The target is the biotin carboxyl carrier protein of acetyl-CoA carboxylase from Lentilactobacillus.

Target sequence, whose residues carry no prefix: MNIETVRELAKILKENQLSELTYQSGNDRLKLKRALTQPAAPSSPAAPEPAVSDEQNTINATTIGTFYSSKSPDDPPFVSIGDHIEIGDTIGIIEAMKVMNEIKADKAGTVTQILATDGQGVEFDEPLIQLA

Starting antibody Fv, with heavy (H:) and light (L:) chains each numbered sequentially: VH: QVQLVQSGAEVKKPGASVKVSCKASGYTFTSYAMHWVRQAPGQGLEWMGWINPRYDRKNYAQKFQGRVTMTRDTSISTAYMELSRLRSDDTAVYYCARSVPYDDDRLVSYFAYWGQGTLVTVSS VL: DIQMTQSPSSLSASVGDRVTITCRASQSDTYLVNWYQQKPGKAPKLLIYAADNLQSGVPSRFSGSGSGTDFTLTISSLQPEDFATYYCQQGSVYVSTFGQGTKVEIK

A model of the two together, with the target as the first chain:
Amino acid sequence: MNIETVRELAKILKENQLSELTYQSGNDRLKLKRALTQPAAPSSPAAPEPAVSDEQNTINATTIGTFYSSKSPDDPPFVSIGDHIEIGDTIGIIEAMKVMNEIKADKAGTVTQILATDGQGVEFDEPLIQLA
Amino acid sequence: QVQLVQSGAEVKKPGASVKVSCKASGYTFTSYAMHWVRQAPGQGLEWMGWINPRYDRKNYAQKFQGRVTMTRDTSISTAYMELSRLRSDDTAVYYCARSVPYDDDRLVSYFAYWGQGTLVTVSS
Amino acid sequence: DIQMTQSPSSLSASVGDRVTITCRASQSDTYLVNWYQQKPGKAPKLLIYAADNLQSGVPSRFSGSGSGTDFTLTISSLQPEDFATYYCQQGSVYVSTFGQGTKVEIK
Repeated sequence: MNIETVRELAKILKENQLSELTYQSGNDRLKLKRALTQPAAPSSPAAPEPAVSDEQNTINATTIGTFYSSKSPDDPPFVSIGDHIEIGDTIGIIEAMKVMNEIKADKAGTVTQILATDGQGVEFDEPLIQLA
Repeated sequence: QVQLVQSGAEVKKPGASVKVSCKASGYTFTSYAMHWVRQAPGQGLEWMGWINPRYDRKNYAQKFQGRVTMTRDTSISTAYMELSRLRSDDTAVYYCARSVPYDDDRLVSYFAYWGQGTLVTVSS
Repeated sequence: DIQMTQSPSSLSASVGDRVTITCRASQSDTYLVNWYQQKPGKAPKLLIYAADNLQSGVPSRFSGSGSGTDFTLTISSLQPEDFATYYCQQGSVYVSTFGQGTKVEIK
């Protein structure tokens, strides 16, 4: 593993606000860590102004990456406005570094707004789904 | 028999827009995403994005963000790709292509059905 | 995103030859590669999907293999109708990338 690869990975970690990145290719393994600044400020231009004072009633991104609302371009969205969801239900996918990460609901409720759109870049802890 | 029939060739000046149509038949139009792929003369294939006709969901390749708009009219089973602010390097054959249903076990998207292509020439 | 590099970019071969074309992905991932044939003035035609599955109606002389970063298209005995350009393509669920193509010409 060369120094250029390490620099690119460190840049990815910093630019994407990740706390940890693990890379493995063949015999090479690299683990990079950084302390996250708490609380993370919302910085996504796609995030609406917090329209609700009770921001705790959202399902948030579990990693940085690209958001998609369905399992594939051909499939229906995981959730639609008006759906009731339970803890553990898949509400979306975040693709990071070619890995698809399902986002599971950590709260139950009725979907009142979908805050992210297909192909949208999202940050860690960014609100994706508004519940009632 | 799946068929994708595209609109005819177009000649445009730099700065103009072009809208290419792709009429689908032989399958349920709303059940599959439609992809757009272009090919400049003597060059390889370049994926542009997809639209899901049922839900009007779309995703564009980064290169085309802000210039491409994909739409559809489900009443006539037709997908559209519009490219604005044309440049001479947008001269290409534009294809519509339909994906085959995604297979979770394979995690792959592939195009079994293609339109005949639409030549768009951008010249002053 | 991922880059797909085909090798060779062109080759000359005779009818009856065994032809091998390779496709290398810039990153290892879980996605497999599809292969297309394109003749001048025609749309691409799917040959192989998901690395090694032969599309219906495609002659059995075509085969594919590979995983990870390295994928191969093989034509076991080249026929006159096989002179064309061949493309590999890898897609994530939402995004697709094509190789630059390999032109197969008559020697």

Every structure and binding outcome here comes from computation, and none was measured in an experiment.

The first design changed W to L at position H:50 and R to H at position H:57. H:W50 had packed against P73 and D118. H:R57 had formed a salt bridge with D118 and hydrogen bonds to S69, S70 and the backbone of D75. The pair was strongly disfavored by the calculation, and no reliable pose emerged. Both replacements were smaller, so lost packing and lost polar reach were each plausible causes. The starting antibody remained the template, the running best on which each new design was built.

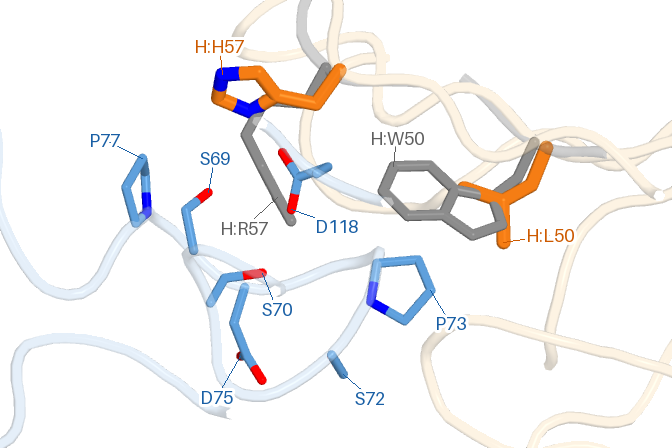
H:W50L and H:R57H overlaid on the earlier pose near S69, S70, P73, D75 and D118, with old side chains gray, new ones orange and target residues blue. Here and below, any dashes link polar atoms that lie close in one sampled model; some don't hold up in repeat predictions, and the text doesn't count them.

Next came R to K at position H:57, the partner of D118, and Y to W at position L:94. L:Y94, in CDR-L3, had rested against Y68, S72, P73 and M100 and hydrogen-bonded to the backbone of S70 and K71. This design was inferior by the score, and its placement was uncertain. Lysine keeps the positive charge but lacks arginine's broad hydrogen-bonding head, which may have mattered, as could the bulk of tryptophan.

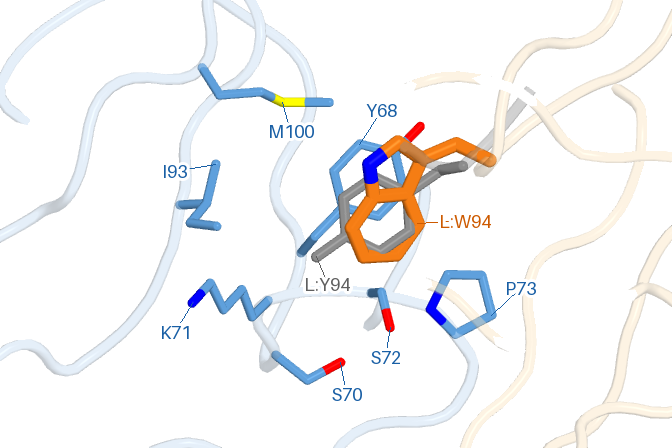
L:Y94W with target residues Y68, S70, K71, S72, P73 and M100.

Another design combined Y to E at position H:32, which had only grazed D74, with R to Y at position H:57, the center of the polar network. It was predicted to diminish binding sharply and gave no dependable pose. Adding a negative charge near D74 while removing a positive one near D118 probably suited this acidic surface poorly.

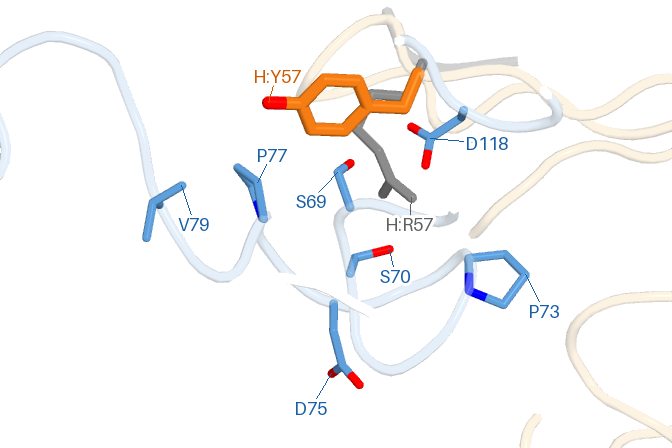
H:R57Y with target residues S69, S70, D75, P77 and D118.

Two neighbors in CDR-H1 changed together, Y to D at position H:32 and A to L at position H:33. The tyrosine had brushed D74, while the alanine had packed on P73 and hydrogen-bonded to D74 through its backbone. The result was far inferior by the score, with no trustworthy model of the complex. Aspartate may have repelled D74, or leucine may have crowded P73.

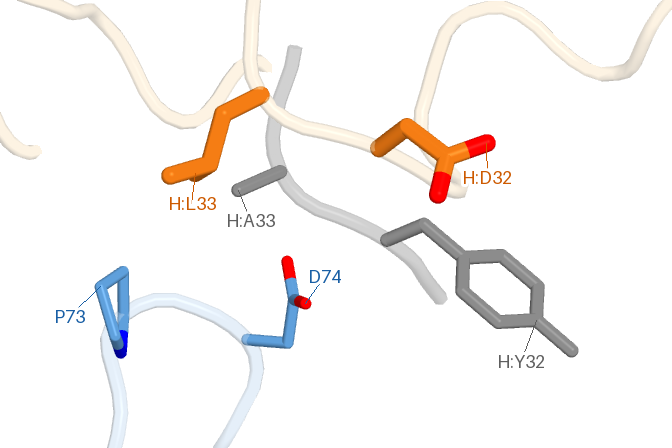
H:Y32D and H:A33L beside P73 and D74.

The mutations S to D at position H:99 and Y to L at position L:31 replaced a hydrogen-bond partner of D74 and a ring lying against K98. The calculation heavily disfavored them and could not settle on a pose. Charge repulsion at D74 was again a possible cause, alongside the loss of a flat surface for K98 to rest on.

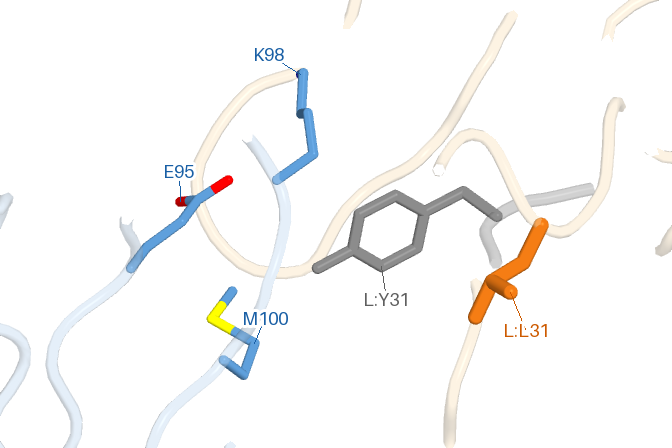
L:Y31L overlaid on the earlier pose, with E95, K98 and M100.

A design with Y to F at position H:102 and Y to W at position L:94 altered two aromatics that both touched S72, the second also reaching Y68, P73 and M100. Predicted binding was essentially unchanged, and the template stayed. H:F102 made no lasting contact. L:W94 packed on Y68 and the stretch from S70 to P73 without the backbone hydrogen bonds, and L:Y31 gained a hydrogen bond to E95. Tryptophan therefore seemed tolerable here, casting suspicion on the lysine at H:57 in its earlier pairing.

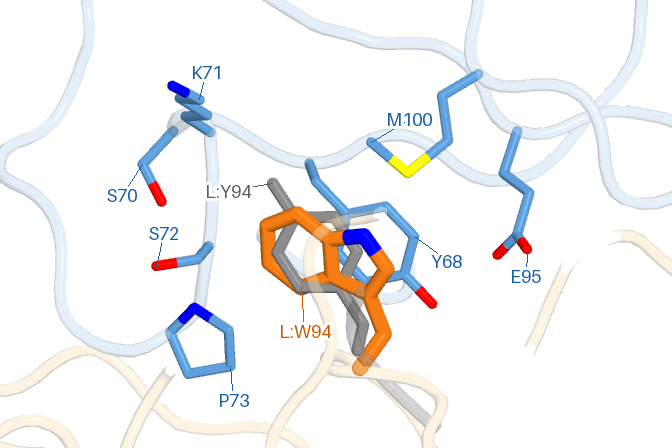
L:Y94W with Y68, S70, K71, S72, P73, E95 and M100.

Within CDR-L3, S to G at position L:92 accompanied Y to F at position L:94. The serine had lightly touched E95 and K98, and the tyrosine had combined ring packing with hydrogen bonds to the backbone of S70 and K71. This pair was predicted to boost binding greatly and became the template. L:F94 packed on Y68, K71, S72, P73 and M100, while L:G92 had no stable contact and H:S99 lost its bond to D74. The site apparently needed the ring more than the hydroxyl. Glycine may also have helped the loop settle, so neither mutation could take sole credit.

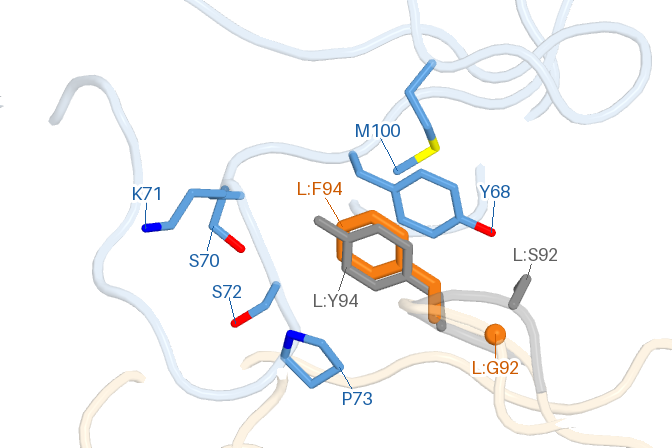
L:S92G and L:Y94F, with the old binder overlaid on the new pose, near Y68, K71, S72, P73 and M100.

The new template received Y to P at position H:32, at the fringe of D74, and R to Q at position H:57, the salt-bridge partner of D118. By the score, the design was markedly inferior. The pose shifted, and H:Q57 bonded to S69 and S70 and packed on P77, but the links to D75 and D118 were gone. Bonding to the serines alone was probably insufficient, though proline, which still only skimmed D74, could also have strained CDR-H1.

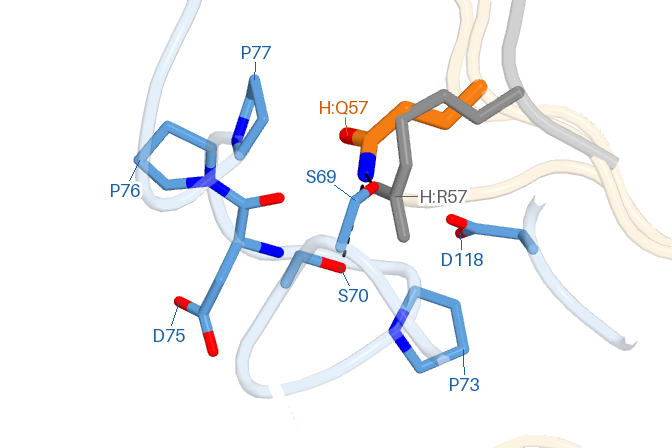
H:R57Q with S69, S70, D75, P77 and D118.

The following design carried Y to A at position H:55 and L to M at position H:107. H:Y55 had covered P76 and P77, whereas H:L107 had no persistent contact. A large drop in binding was predicted. Neither new residue engaged the target, although H:S99 regained its bond to D74. Aromatic rings stack well on prolines, so uncovering this pair was the likelier cause.

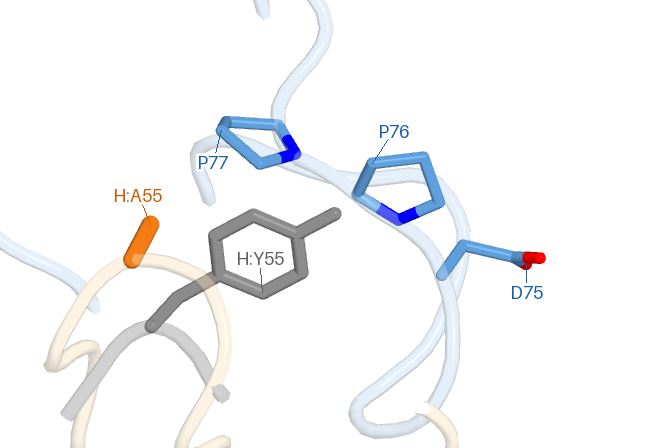
H:Y55A beside D75, P76 and P77.

K to H at position H:58 was then paired with S to K at position H:99. The old residues had made only glancing contact, with D118 and D74 respectively. The calculation favored this design, and both mutations entered the template. H:H58 still just grazed D118 and H:K99 held no steady contact, but H:Y32 now packed on D74 and H:N52 gained a hydrogen bond to that residue's backbone. The benefit looked indirect, perhaps from loop adjustment or from added positive charge in the vicinity of D74.

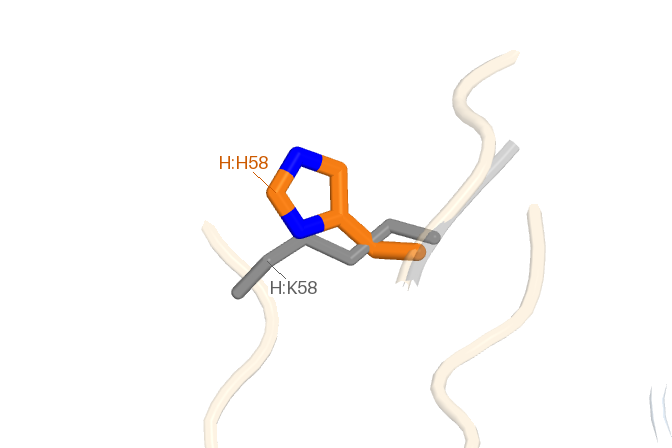
H:K58H, with no target residue close enough to be drawn.

R to S at position H:106, which had no regular contact, came with V to P at position L:93, which had packed on S72. The design was neither superior nor inferior by the score and was not kept. H:S106 stayed clear of the target, and L:P93 packed on M100 instead. One small nonpolar contact seemed to have been traded for another.

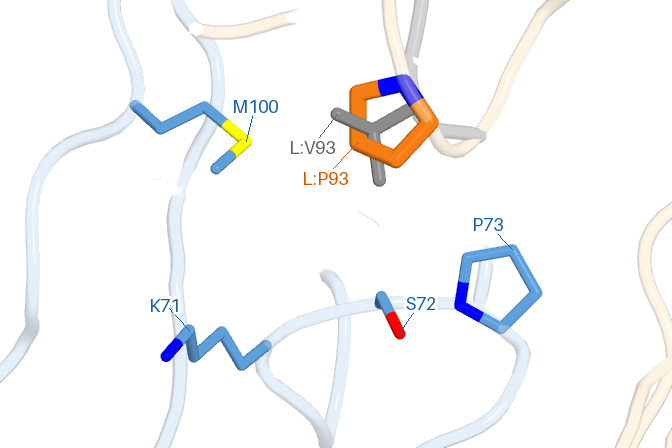
L:V93P with K71, S72, P73 and M100.

Another pairing was R to Y at position H:57, which had linked S69, S70, D75 and D118, and S to Y at position L:28, on the edge of K98. It was strongly disfavored by the calculation. H:Y57 bonded to S70 and the D75 backbone and packed on S70, P77 and D118, but lost the S69 bond and the salt bridge. H:W50 also lost contact with D118, and H:N52 its bond to D74. Since L:Y28 remained peripheral, the likely lesson was that packing against D118 could not replace pairing with its charge.

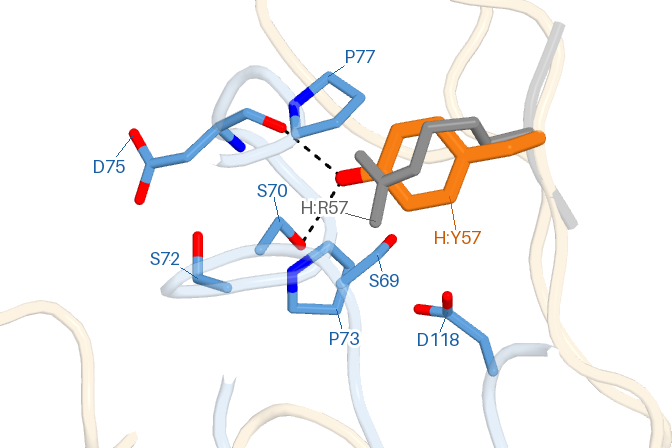
H:R57Y, with the old binder overlaid on the new pose, near S69, S70, D75, P77 and D118.

Threonine went into both chains, through L to T at position H:107 and V to T at position L:95. The leucine had no consistent contact, and the valine had only brushed Y68. The design proved superior by the score and became the template. In a shifted pose, L:T95 hydrogen-bonded to K98, plausibly because threonine adds a hydroxyl to a valine-like shape. H:T107 did not engage the target, but H:Y102 gained packing on P73 and D74 and H:R106 on K71, while H:N52 lost its bond to D74. Either mutation could have driven this rearrangement.

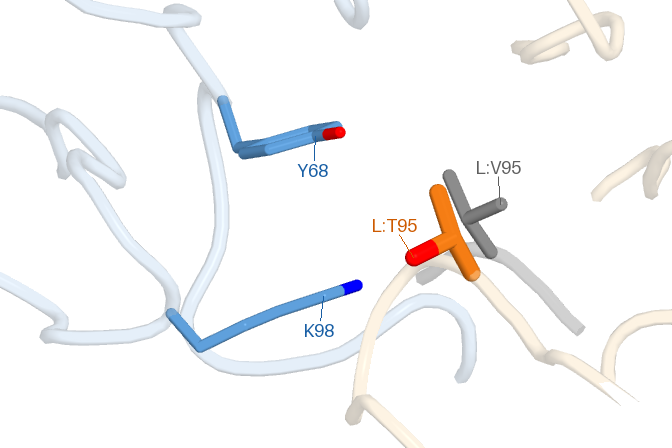
L:V95T with Y68 and K98.

In the heavy chain, R to S at position H:57 was combined with V to I at position H:100. The arginine had still held its full polar network, while the valine had no lasting contact. These mutations were predicted to diminish binding. Neither new side chain held on to the target, though H:Y55 gained packing on D75. Serine was presumably too short to reach the arginine's partners.

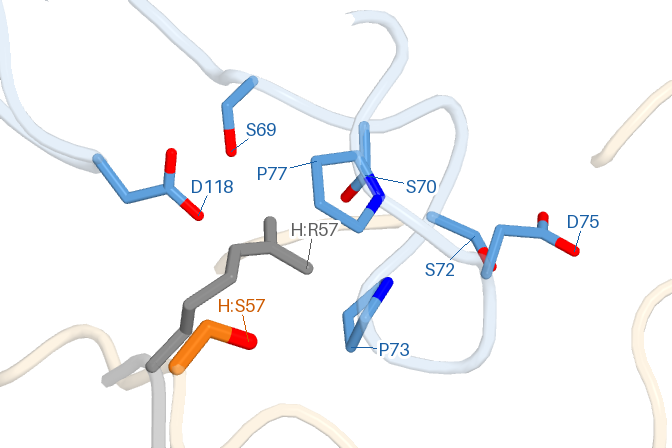
H:R57S with S69, S70, D75 and D118.

A further design made the mutations R to F at position H:57 and T to Q at position L:95, replacing the partners of D118 and K98. The calculation disfavored it by a wide margin. The pose moved, with H:F57 packing on S70, P77 and D118 but forming no polar bonds. L:Q95 bonded to Y68 instead of K98, and L:F94 picked up S70. The added packing apparently could not repay the lost polar interactions.

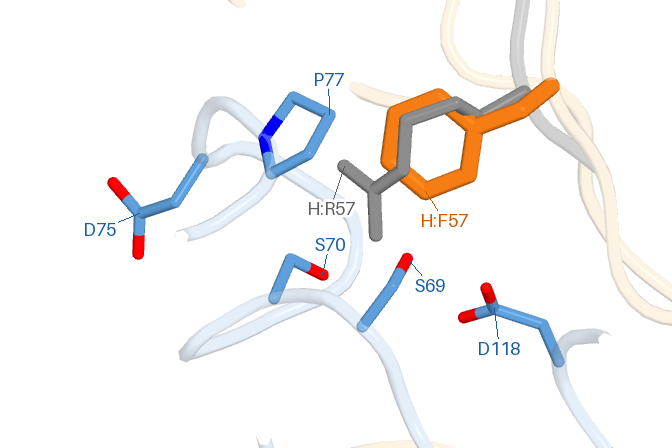
H:R57F, with the old binder overlaid on the new pose, near S69, S70, D75, P77 and D118.

Y to L at position H:32 and F to L at position L:94 exchanged rings that had packed on D74 and on Y68, K71, S72, P73 and M100, respectively. The outcome was far inferior by the score. H:L32 still touched D74, and L:L94 kept its partners except K71. However, H:Y102 lost P73 and D74, and L:Y31 lost a hydrogen bond to E95. The rings may have supported the surrounding interface in a way that leucine could not.

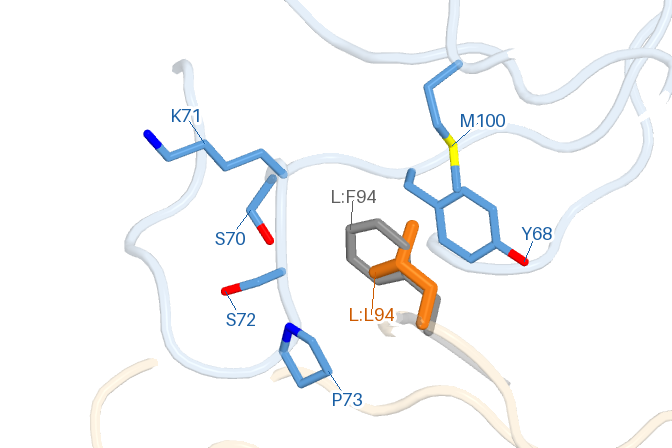
L:F94L, with the old binder overlaid on the new pose, near Y68, K71, S72, P73 and M100.

Y to R at position H:55 and F to V at position L:94 replaced the cover over P76 and P77 and the ring between Y68 and P73. Binding was predicted to diminish severely, and no credible pose was found. Both sites probably preferred an aromatic face, though their contributions could not be separated.

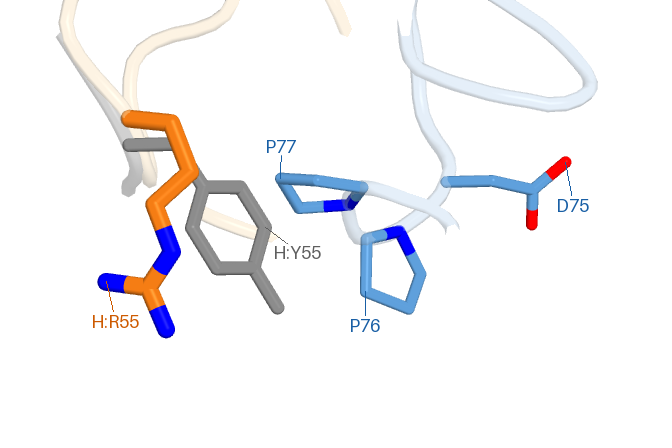
H:Y55R overlaid on the earlier pose, with D75, P76 and P77.

The best design overall carried H:K58H, H:S99K, H:L107T, L:S92G, L:Y94F and L:V95T. It was far superior to the start by the score, and its interface was modelled with confidence.

Final sequence: VH: QVQLVQSGAEVKKPGASVKVSCKASGYTFTSYAMHWVRQAPGQGLEWMGWINPRYDRHNYAQKFQGRVTMTRDTSISTAYMELSRLRSDDTAVYYCARKVPYDDDRTVSYFAYWGQGTLVTVSS VL: DIQMTQSPSSLSASVGDRVTITCRASQSDTYLVNWYQQKPGKAPKLLIYAADNLQSGVPSRFSGSGSGTDFTLTISSLQPEDFATYYCQQGGVFTSTFGQGTKVEIK

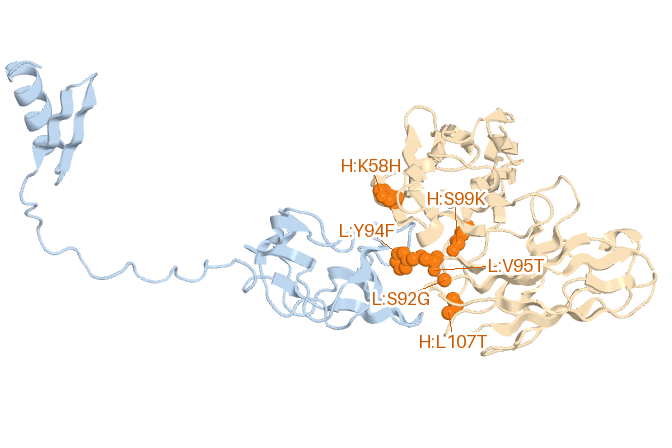
The whole final complex, with the target pale blue, the binder pale orange and the side chains that differ from the start as orange spheres.

The predictions favor a binder that grips the target's loop from S69 to P77 with both charge and aromatic packing. Arginine at H:57 joined S69, S70, D75 and D118, and every design replacing it fell behind, although each also carried another mutation. L:94 appears to need a ring against Y68, K71 to P73 and M100, with phenylalanine present in the best design. Tyrosine at H:55 suits P76 and P77, while H:Y32, a small H:A33, H:W50, H:N52 and H:Y102 surround P73 and D74. At K98, the models favor packing from L:Y31, which also bonds to E95, and a short hydrogen-bonding side chain such as threonine at L:95.

The calculations argue against acidic residues near D74, against shorter or neutral substitutes for H:R57, and against trading the central rings for aliphatic side chains. The favored designs kept those anchors while changing residues at the margins, where some of the predicted benefit seemed to be indirect.